# Mutating a nanobody against a Trametes DRBM domain-containing protein

The target was a DRBM domain-containing protein from Trametes.

Target sequence: MANNGGTVELNNYLQARGLVPMLSWEDKPDGPRHETRWISQCKIGGEVLGTGTGPKLNVARDAAANEALVVLHARDANPETEDGGDAKTAVPEPATSGLRDSPEDRSTFR

Starting nanobody, numbered sequentially along the chain: QVQLVESGGGSVQAGGSLRLSCAASGQISDFFVVGWFRQAPGKEREGVAALFRDSGRIYYADSVKGRFTVSLDNAKNTVYLQMNSLKPEDTALYYCAAIRKSQLGSFYENLFNYWGQGTQVTVSA

All structures and binding outcomes here were computed rather than measured, with each verdict resting on a predicted interface.

## Trial 1: G105N

G105N, in the binder's CDR3, left predicted affinity about the same. The glycine had only grazed target loop residue N4, and asparagine found no lasting partner for its amide. The binder shifted, and its L111 lost contact with target H73. The starting design remained the parent sequence.

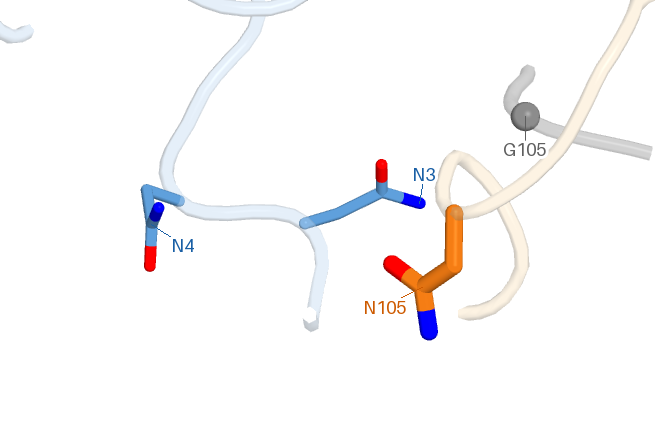
G105N near target N3 and N4, with the old side chain in gray, the new one in orange and target residues in blue. Throughout, dashed lines are the polar contacts of just the one model drawn; the text counts only contacts that most of the models share.

## Trial 2: F52N

The CDR2 mutation F52N was predicted to destabilize the complex and was dropped. Phenylalanine had rested against E67, V70 and V71 on a target helix, whereas the asparagine variant could not be placed reliably. A small polar amide was probably a poor substitute for a ring covering those valines.

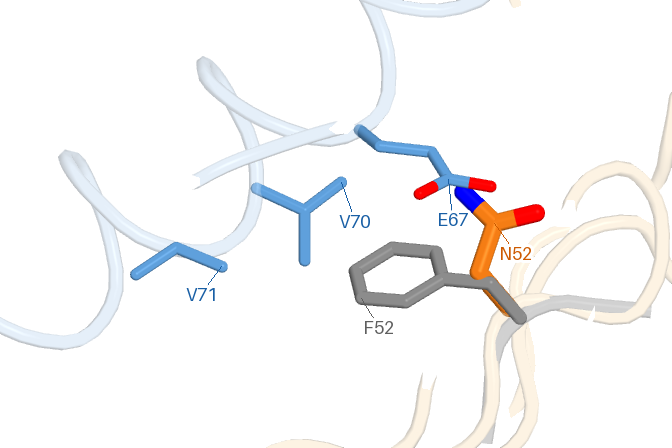
F52N laid onto the parent's pose, with target E67, V70 and V71.

## Trial 3: R57L, G105V and Y108F

Predicted affinity was lower with R57L, G105V and Y108F, and none was kept. In CDR2, R57 had hydrogen-bonded to the backbone of target strand residue V48 and lain along V48, L49 and G50. In CDR3, G105 and Y108 had merely brushed target N4 and H73, respectively. The variant had no dependable binding mode. Leucine's side chain cannot donate a hydrogen bond, a plausible cause that could not be separated from the other mutations.

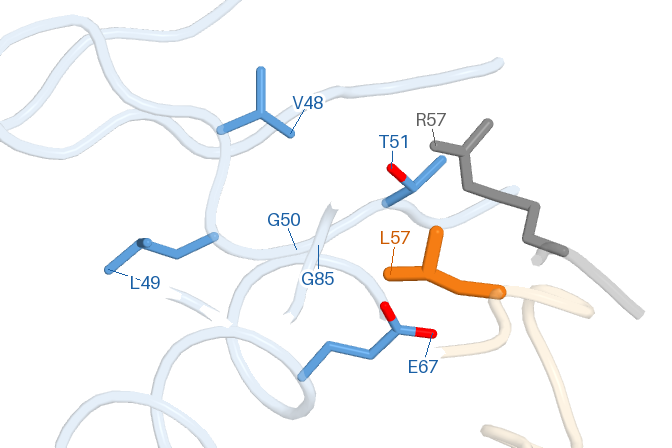
R57L with target V48, L49, G50, T51 and E67.

## Trial 4: S55H

The modelled interface deteriorated with S55H, so the parent sequence stood. This CDR2 serine had formed a hydrogen bond with target E67, and with histidine the binder's placement became uncertain. The imidazole ring may have been too bulky for a site that accommodated a hydroxyl.

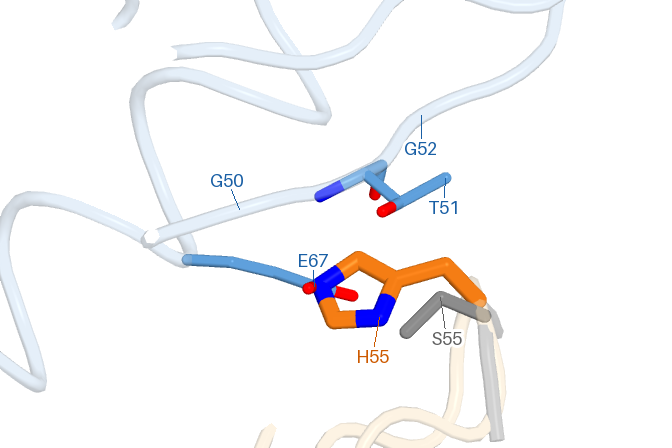
S55H superimposed on the parent's pose, beside target G50, T51, G52 and E67.

## Trial 5: R57Y

R57Y gave lower predicted affinity and was discarded. Arginine's contacts with target V48, L49 and G50 gave way to a poorly defined complex. Because the mutation came alone, it showed that binder position 57 mattered in itself. A rigid, neutral ring probably could not reach the strand's backbone as the flexible arginine had.

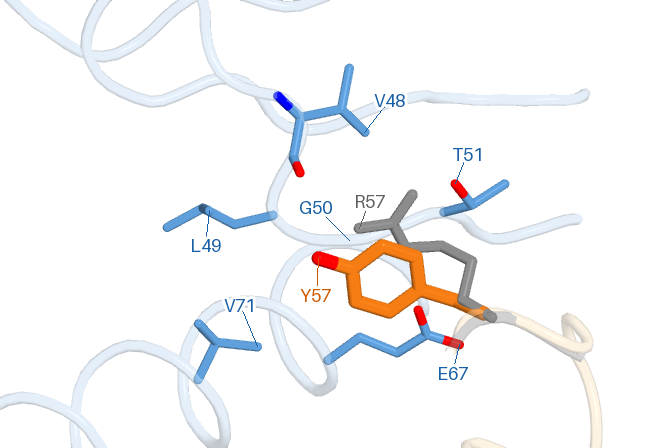
R57Y in the parent's pose, with target V48 through T51, E67 and V71.

## Trial 6: Y59H

With Y59H in CDR2, the modelled interface improved, and the variant became the parent sequence. Histidine sat against target V71, just as tyrosine had, while the binder moved on the target. The smaller ring may have allowed a better fit, but the contacts alone did not explain the gain.

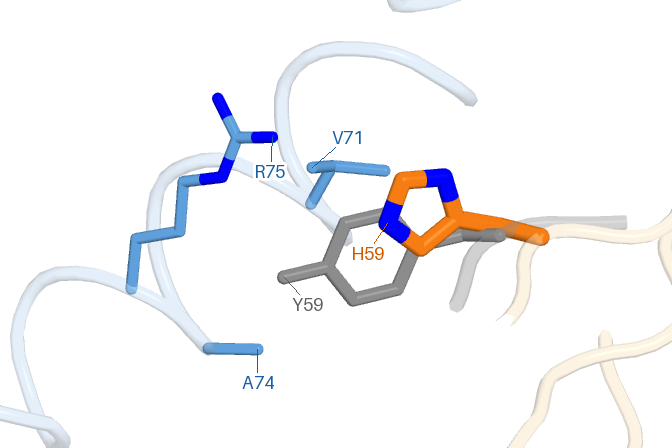
Y59H beside target V71, A74 and R75.

## Trial 7: R57N, I99L and F112L

Together, R57N, I99L and F112L were predicted to destabilize the complex and were not retained. Binder R57 had been hydrogen-bonded to the backbone of target V48 and L49. In CDR3, F112 had leaned on target V70, which I99 only just reached. No trustworthy pose emerged for the variant. Shorter reach at position 57 or loss of the ring at 112 could have contributed, though no mutation was isolated.

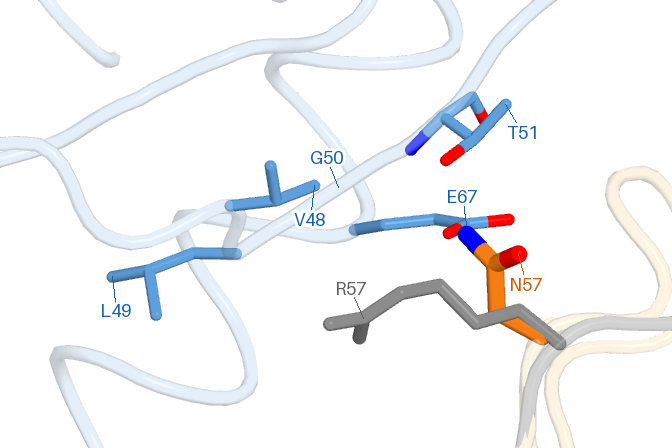
R57N overlaid on the parent's pose, with target V48 through T51 and E67.

## Trial 8: F52Y

Predicted affinity was far lower with F52Y, and phenylalanine stayed. The original ring had covered target E67, V70 and V71, and adding just a hydroxyl left the binder without a convincing position. That hydroxyl may have crowded the helix or been buried without a partner. Taken with F52N, this suggested a site that favored a nonpolar ring of closely matched size.

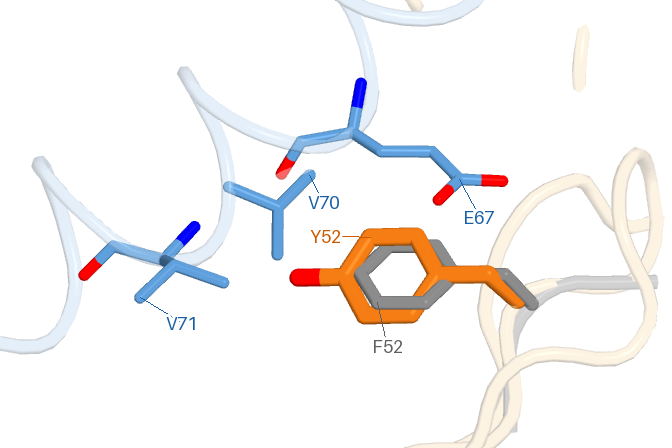
F52Y placed in the parent's pose, against target E67, V70 and V71.

## Trial 9: F32N, S55Q and G105K

The combination of F32N, S55Q and G105K made the modelled interface deteriorate sharply and was set aside. In CDR1, F32 had lain across target N66, E67 and V70. Binder S55 had bonded to target E67, and binder G105 had skimmed target N3 and E9. The new contacts could not be assigned with confidence. Removing an aromatic ring from the helix and lengthening residue 55 were both plausible costs, but their shares were unknown.

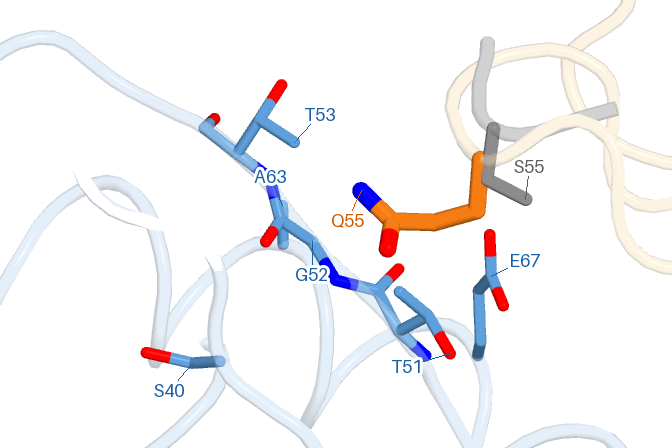
S55Q laid onto the parent's pose, near target S40, T51 through T53, A63 and E67.

## Trial 10: F52R, R57Y and F112L

F52R, R57Y and F112L were predicted to destabilize the complex severely, leaving the parent sequence unchanged. Binder F52 and F112 had both contacted target V70, while binder R57 had held the target backbone at V48 and L49. No reliable arrangement replaced this one. R57Y had already been unfavorable alone, and putting a charge beside the target's valines probably added to the penalty.

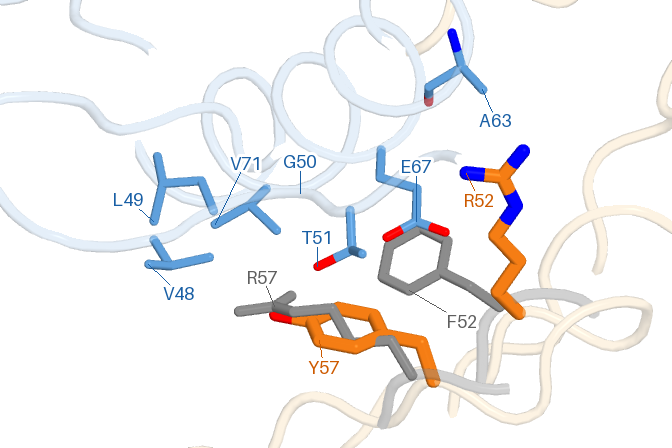
R57Y and F52R in the parent's pose, with target V48 through T51, A63, E67 and V71.

## Trial 11: F32Y and L104I

Predicted affinity was higher with F32Y and L104I, and both entered the parent sequence. Tyrosine preserved the ring's packing against target N66 and V70 and made a hydrogen bond to the backbone of target E67. In CDR3, I104 touched target N66 as lightly as leucine had. The pose changed, bringing binder I99 against target V70. The new hydrogen bond offered a reasonable explanation, although neither mutation was tested alone.

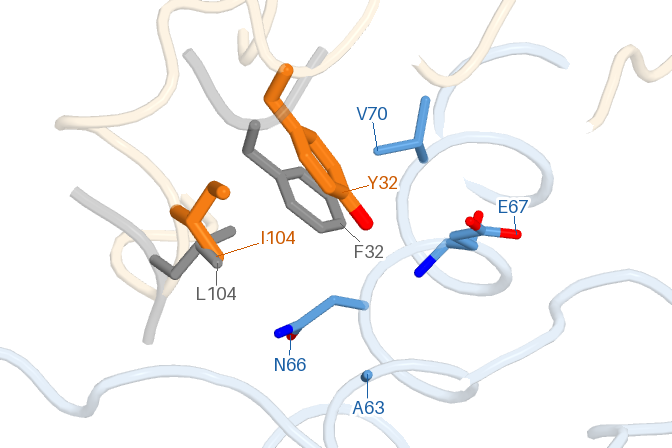
F32Y and L104I with target A63, N66, E67 and V70.

## Trial 12: I99V and Q103S

The modelled interface deteriorated under the CDR3 pair I99V and Q103S, which was not carried forward. Valine lost isoleucine's packing with target V70, and binder residue 103 had no persistent contact in either form. As the binder moved, its R57 released target V48 and L49 and hydrogen-bonded to target T51 instead. The loss could have come from either mutation, perhaps through this rearrangement.

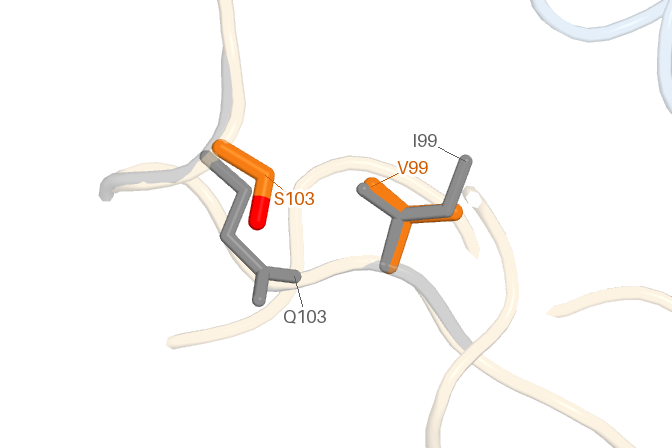
I99V and Q103S, with the parent binder laid onto the new pose.

## Trial 13: V33A

V33A in CDR1 made no appreciable difference to predicted affinity, and the parent sequence kept valine. Packing against target V70 dwindled to a glancing touch with alanine. In the shifted pose, binder H59 gained a hydrogen bond to target E47, which may have offset that loss.

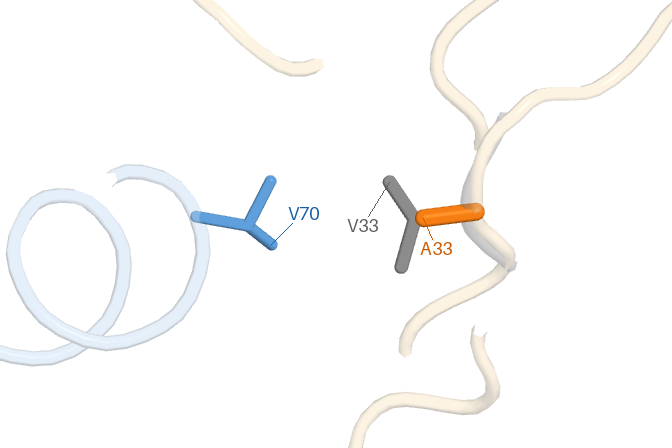
V33A beside target V70, with the parent binder superimposed on the new pose.

## Trial 14: H59Y and N110S

Combining H59Y with N110S resulted in lower predicted affinity, so neither was adopted. By now, binder H59 contacted target V71 and hydrogen-bonded to target R75. Tyrosine kept both interactions and added packing against R75 as the pose moved. CDR3 residue 110 had no steady partner before or after. These contacts did not account for the decline, though it agreed with the preference for histidine in trial 6.

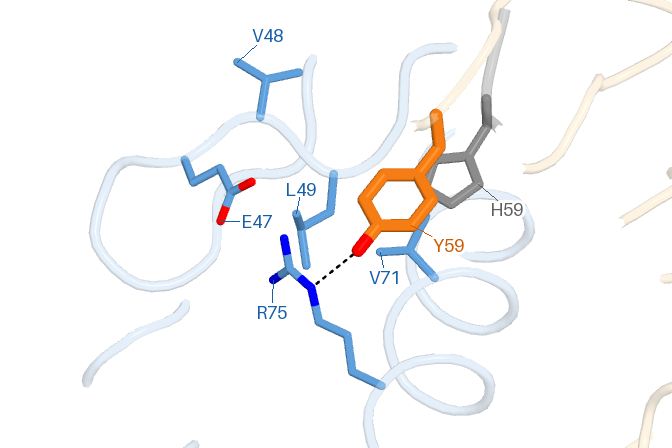
H59Y with target E47, V48, L49, V71 and R75.

## Trial 15: V33A, F107L and N110R

V33A, F107L and N110R were predicted to stabilize the complex, and all three joined the parent sequence. Binder V33 had contacted target V70, and F107 in CDR3 had nestled among target G5, E9, N66 and L69. After the binder repositioned, neither replacement touched the target consistently, and binder residue 110 still lacked a partner. The gain was therefore unexplained by direct contacts. V33A had been neutral alone, which pointed to the other mutations or to the combination.

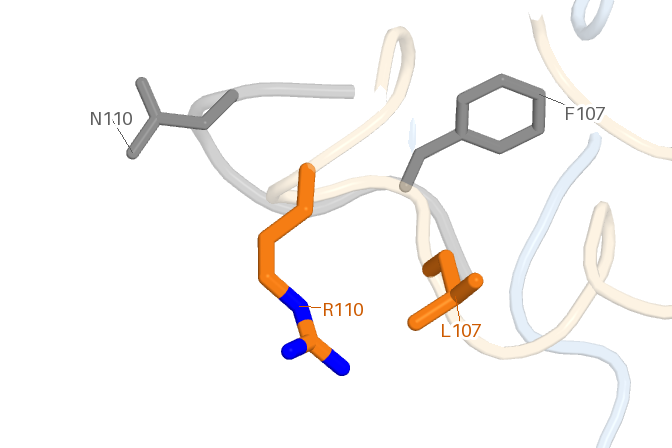
F107L and N110R, with the parent binder overlaid on the new pose.

## Trial 16: Y32I

With Y32I, predicted affinity was much lower, and tyrosine was retained. It had hydrogen-bonded to the backbone of target E67 and rested on target V70, whereas the isoleucine variant had no well-defined pose. Isoleucine offers neither a flat ring nor a hydroxyl, so hydrophobicity alone seemed insufficient here.

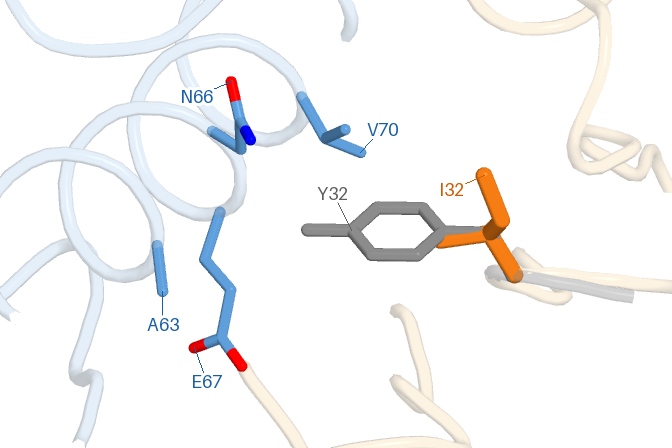
Y32I set into the parent's pose, with target A63, N66, E67 and V70.

## Trial 17: F31L, R53I and S55T

The modelled interface improved with F31L, R53I and S55T, giving a new parent sequence. Residues 31 in CDR1 and 53 in CDR2 made no sustained target contact in either form. Threonine gave up serine's hydrogen bond to target E67 and only brushed it.

In the altered pose, binder R57 packed against target E67, binder L111 against target L69, and binder F112 against target A74. Meanwhile, binder F52 left target V71, and R57 lost its bond to the target L49 backbone. The new packing along the helix may have outweighed these losses, but no single mutation could be credited.

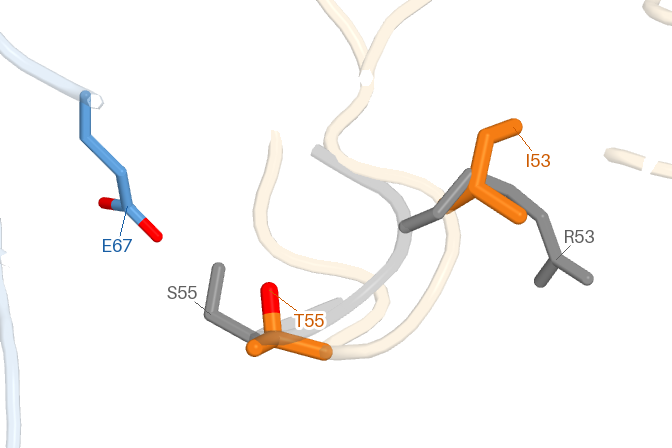
S55T and R53I with target E67, the parent binder laid onto the new pose.

## Trial 18: I99V

On its own, I99V gave higher predicted affinity and was kept. Valine again lost contact with target V70, but this time the shift brought binder Y32 against target N66 and binder F52 back against target V71. Shortening the side chain may have let those rings settle onto the helix. The contrast with trial 12 could have reflected the absence of Q103S or the mutations acquired since.

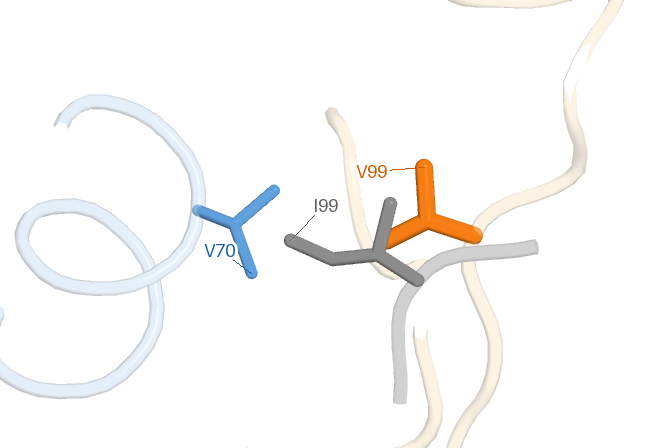
I99V beside target V70.

## The resulting design and the target's preferences

The best design came from trial 18 and carried F31L, F32Y, V33A, R53I, S55T, Y59H, I99V, L104I, F107L and N110R. Its predicted affinity was far higher than that of the starting nanobody, and its interface was modelled with confidence.

Final sequence: QVQLVESGGGSVQAGGSLRLSCAASGQISDLYAVGWFRQAPGKEREGVAALFIDTGRIHYADSVKGRFTVSLDNAKNTVYLQMNSLKPEDTALYYCAAVRKSQIGSLYERLFNYWGQGTQVTVSA

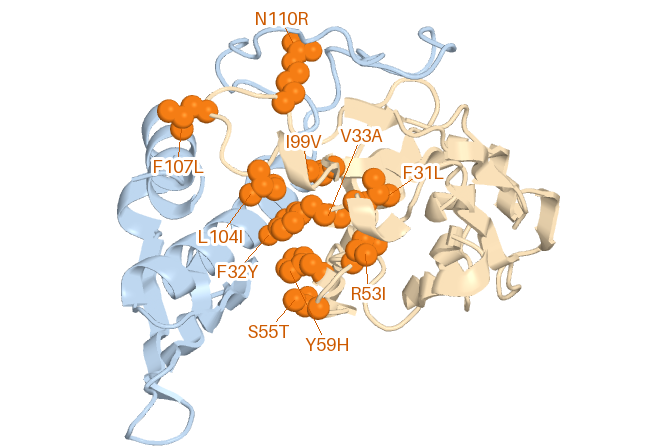
The whole final complex, with the target in pale blue, the binder in pale orange and side chains that differ from the start as orange spheres.

The predictions favored a binder that covered the target helix around V70 with aromatic and other nonpolar side chains. Binder Y32 lay against target N66 and V70 and bonded to the E67 backbone, while binder F52 covered target E67, V70 and V71. Binder L111 and F112 extended the patch over target L69, H73 and A74, although their individual contributions were untested. Binder I104 met target N66, and binder L107 reached target N4 and E9.

Between the target's helix and strand, the predictions favored arginine at binder position 57 and histidine at 59. R57 ended with a hydrogen bond to the target T51 backbone and a salt bridge to target E67. H59 bonded to target E47 and packed against target L49 and V71. The binder's framework also took part, with F37 and G47 meeting target A74, and E44 meeting target A77 and N78. Binder D62 lay near target E47, a possible charge repulsion that no trial examined.

The predictions argued against replacing binder F52, even with tyrosine, removing the ring at 32, or giving up R57. They favored a small side chain at 55, where serine and threonine were accommodated but histidine was not. Smaller residues at 33, 99 and 107 were acceptable in the right sequence context, so preserving the aromatic core and its polar neighbors appeared to matter more than keeping every contact.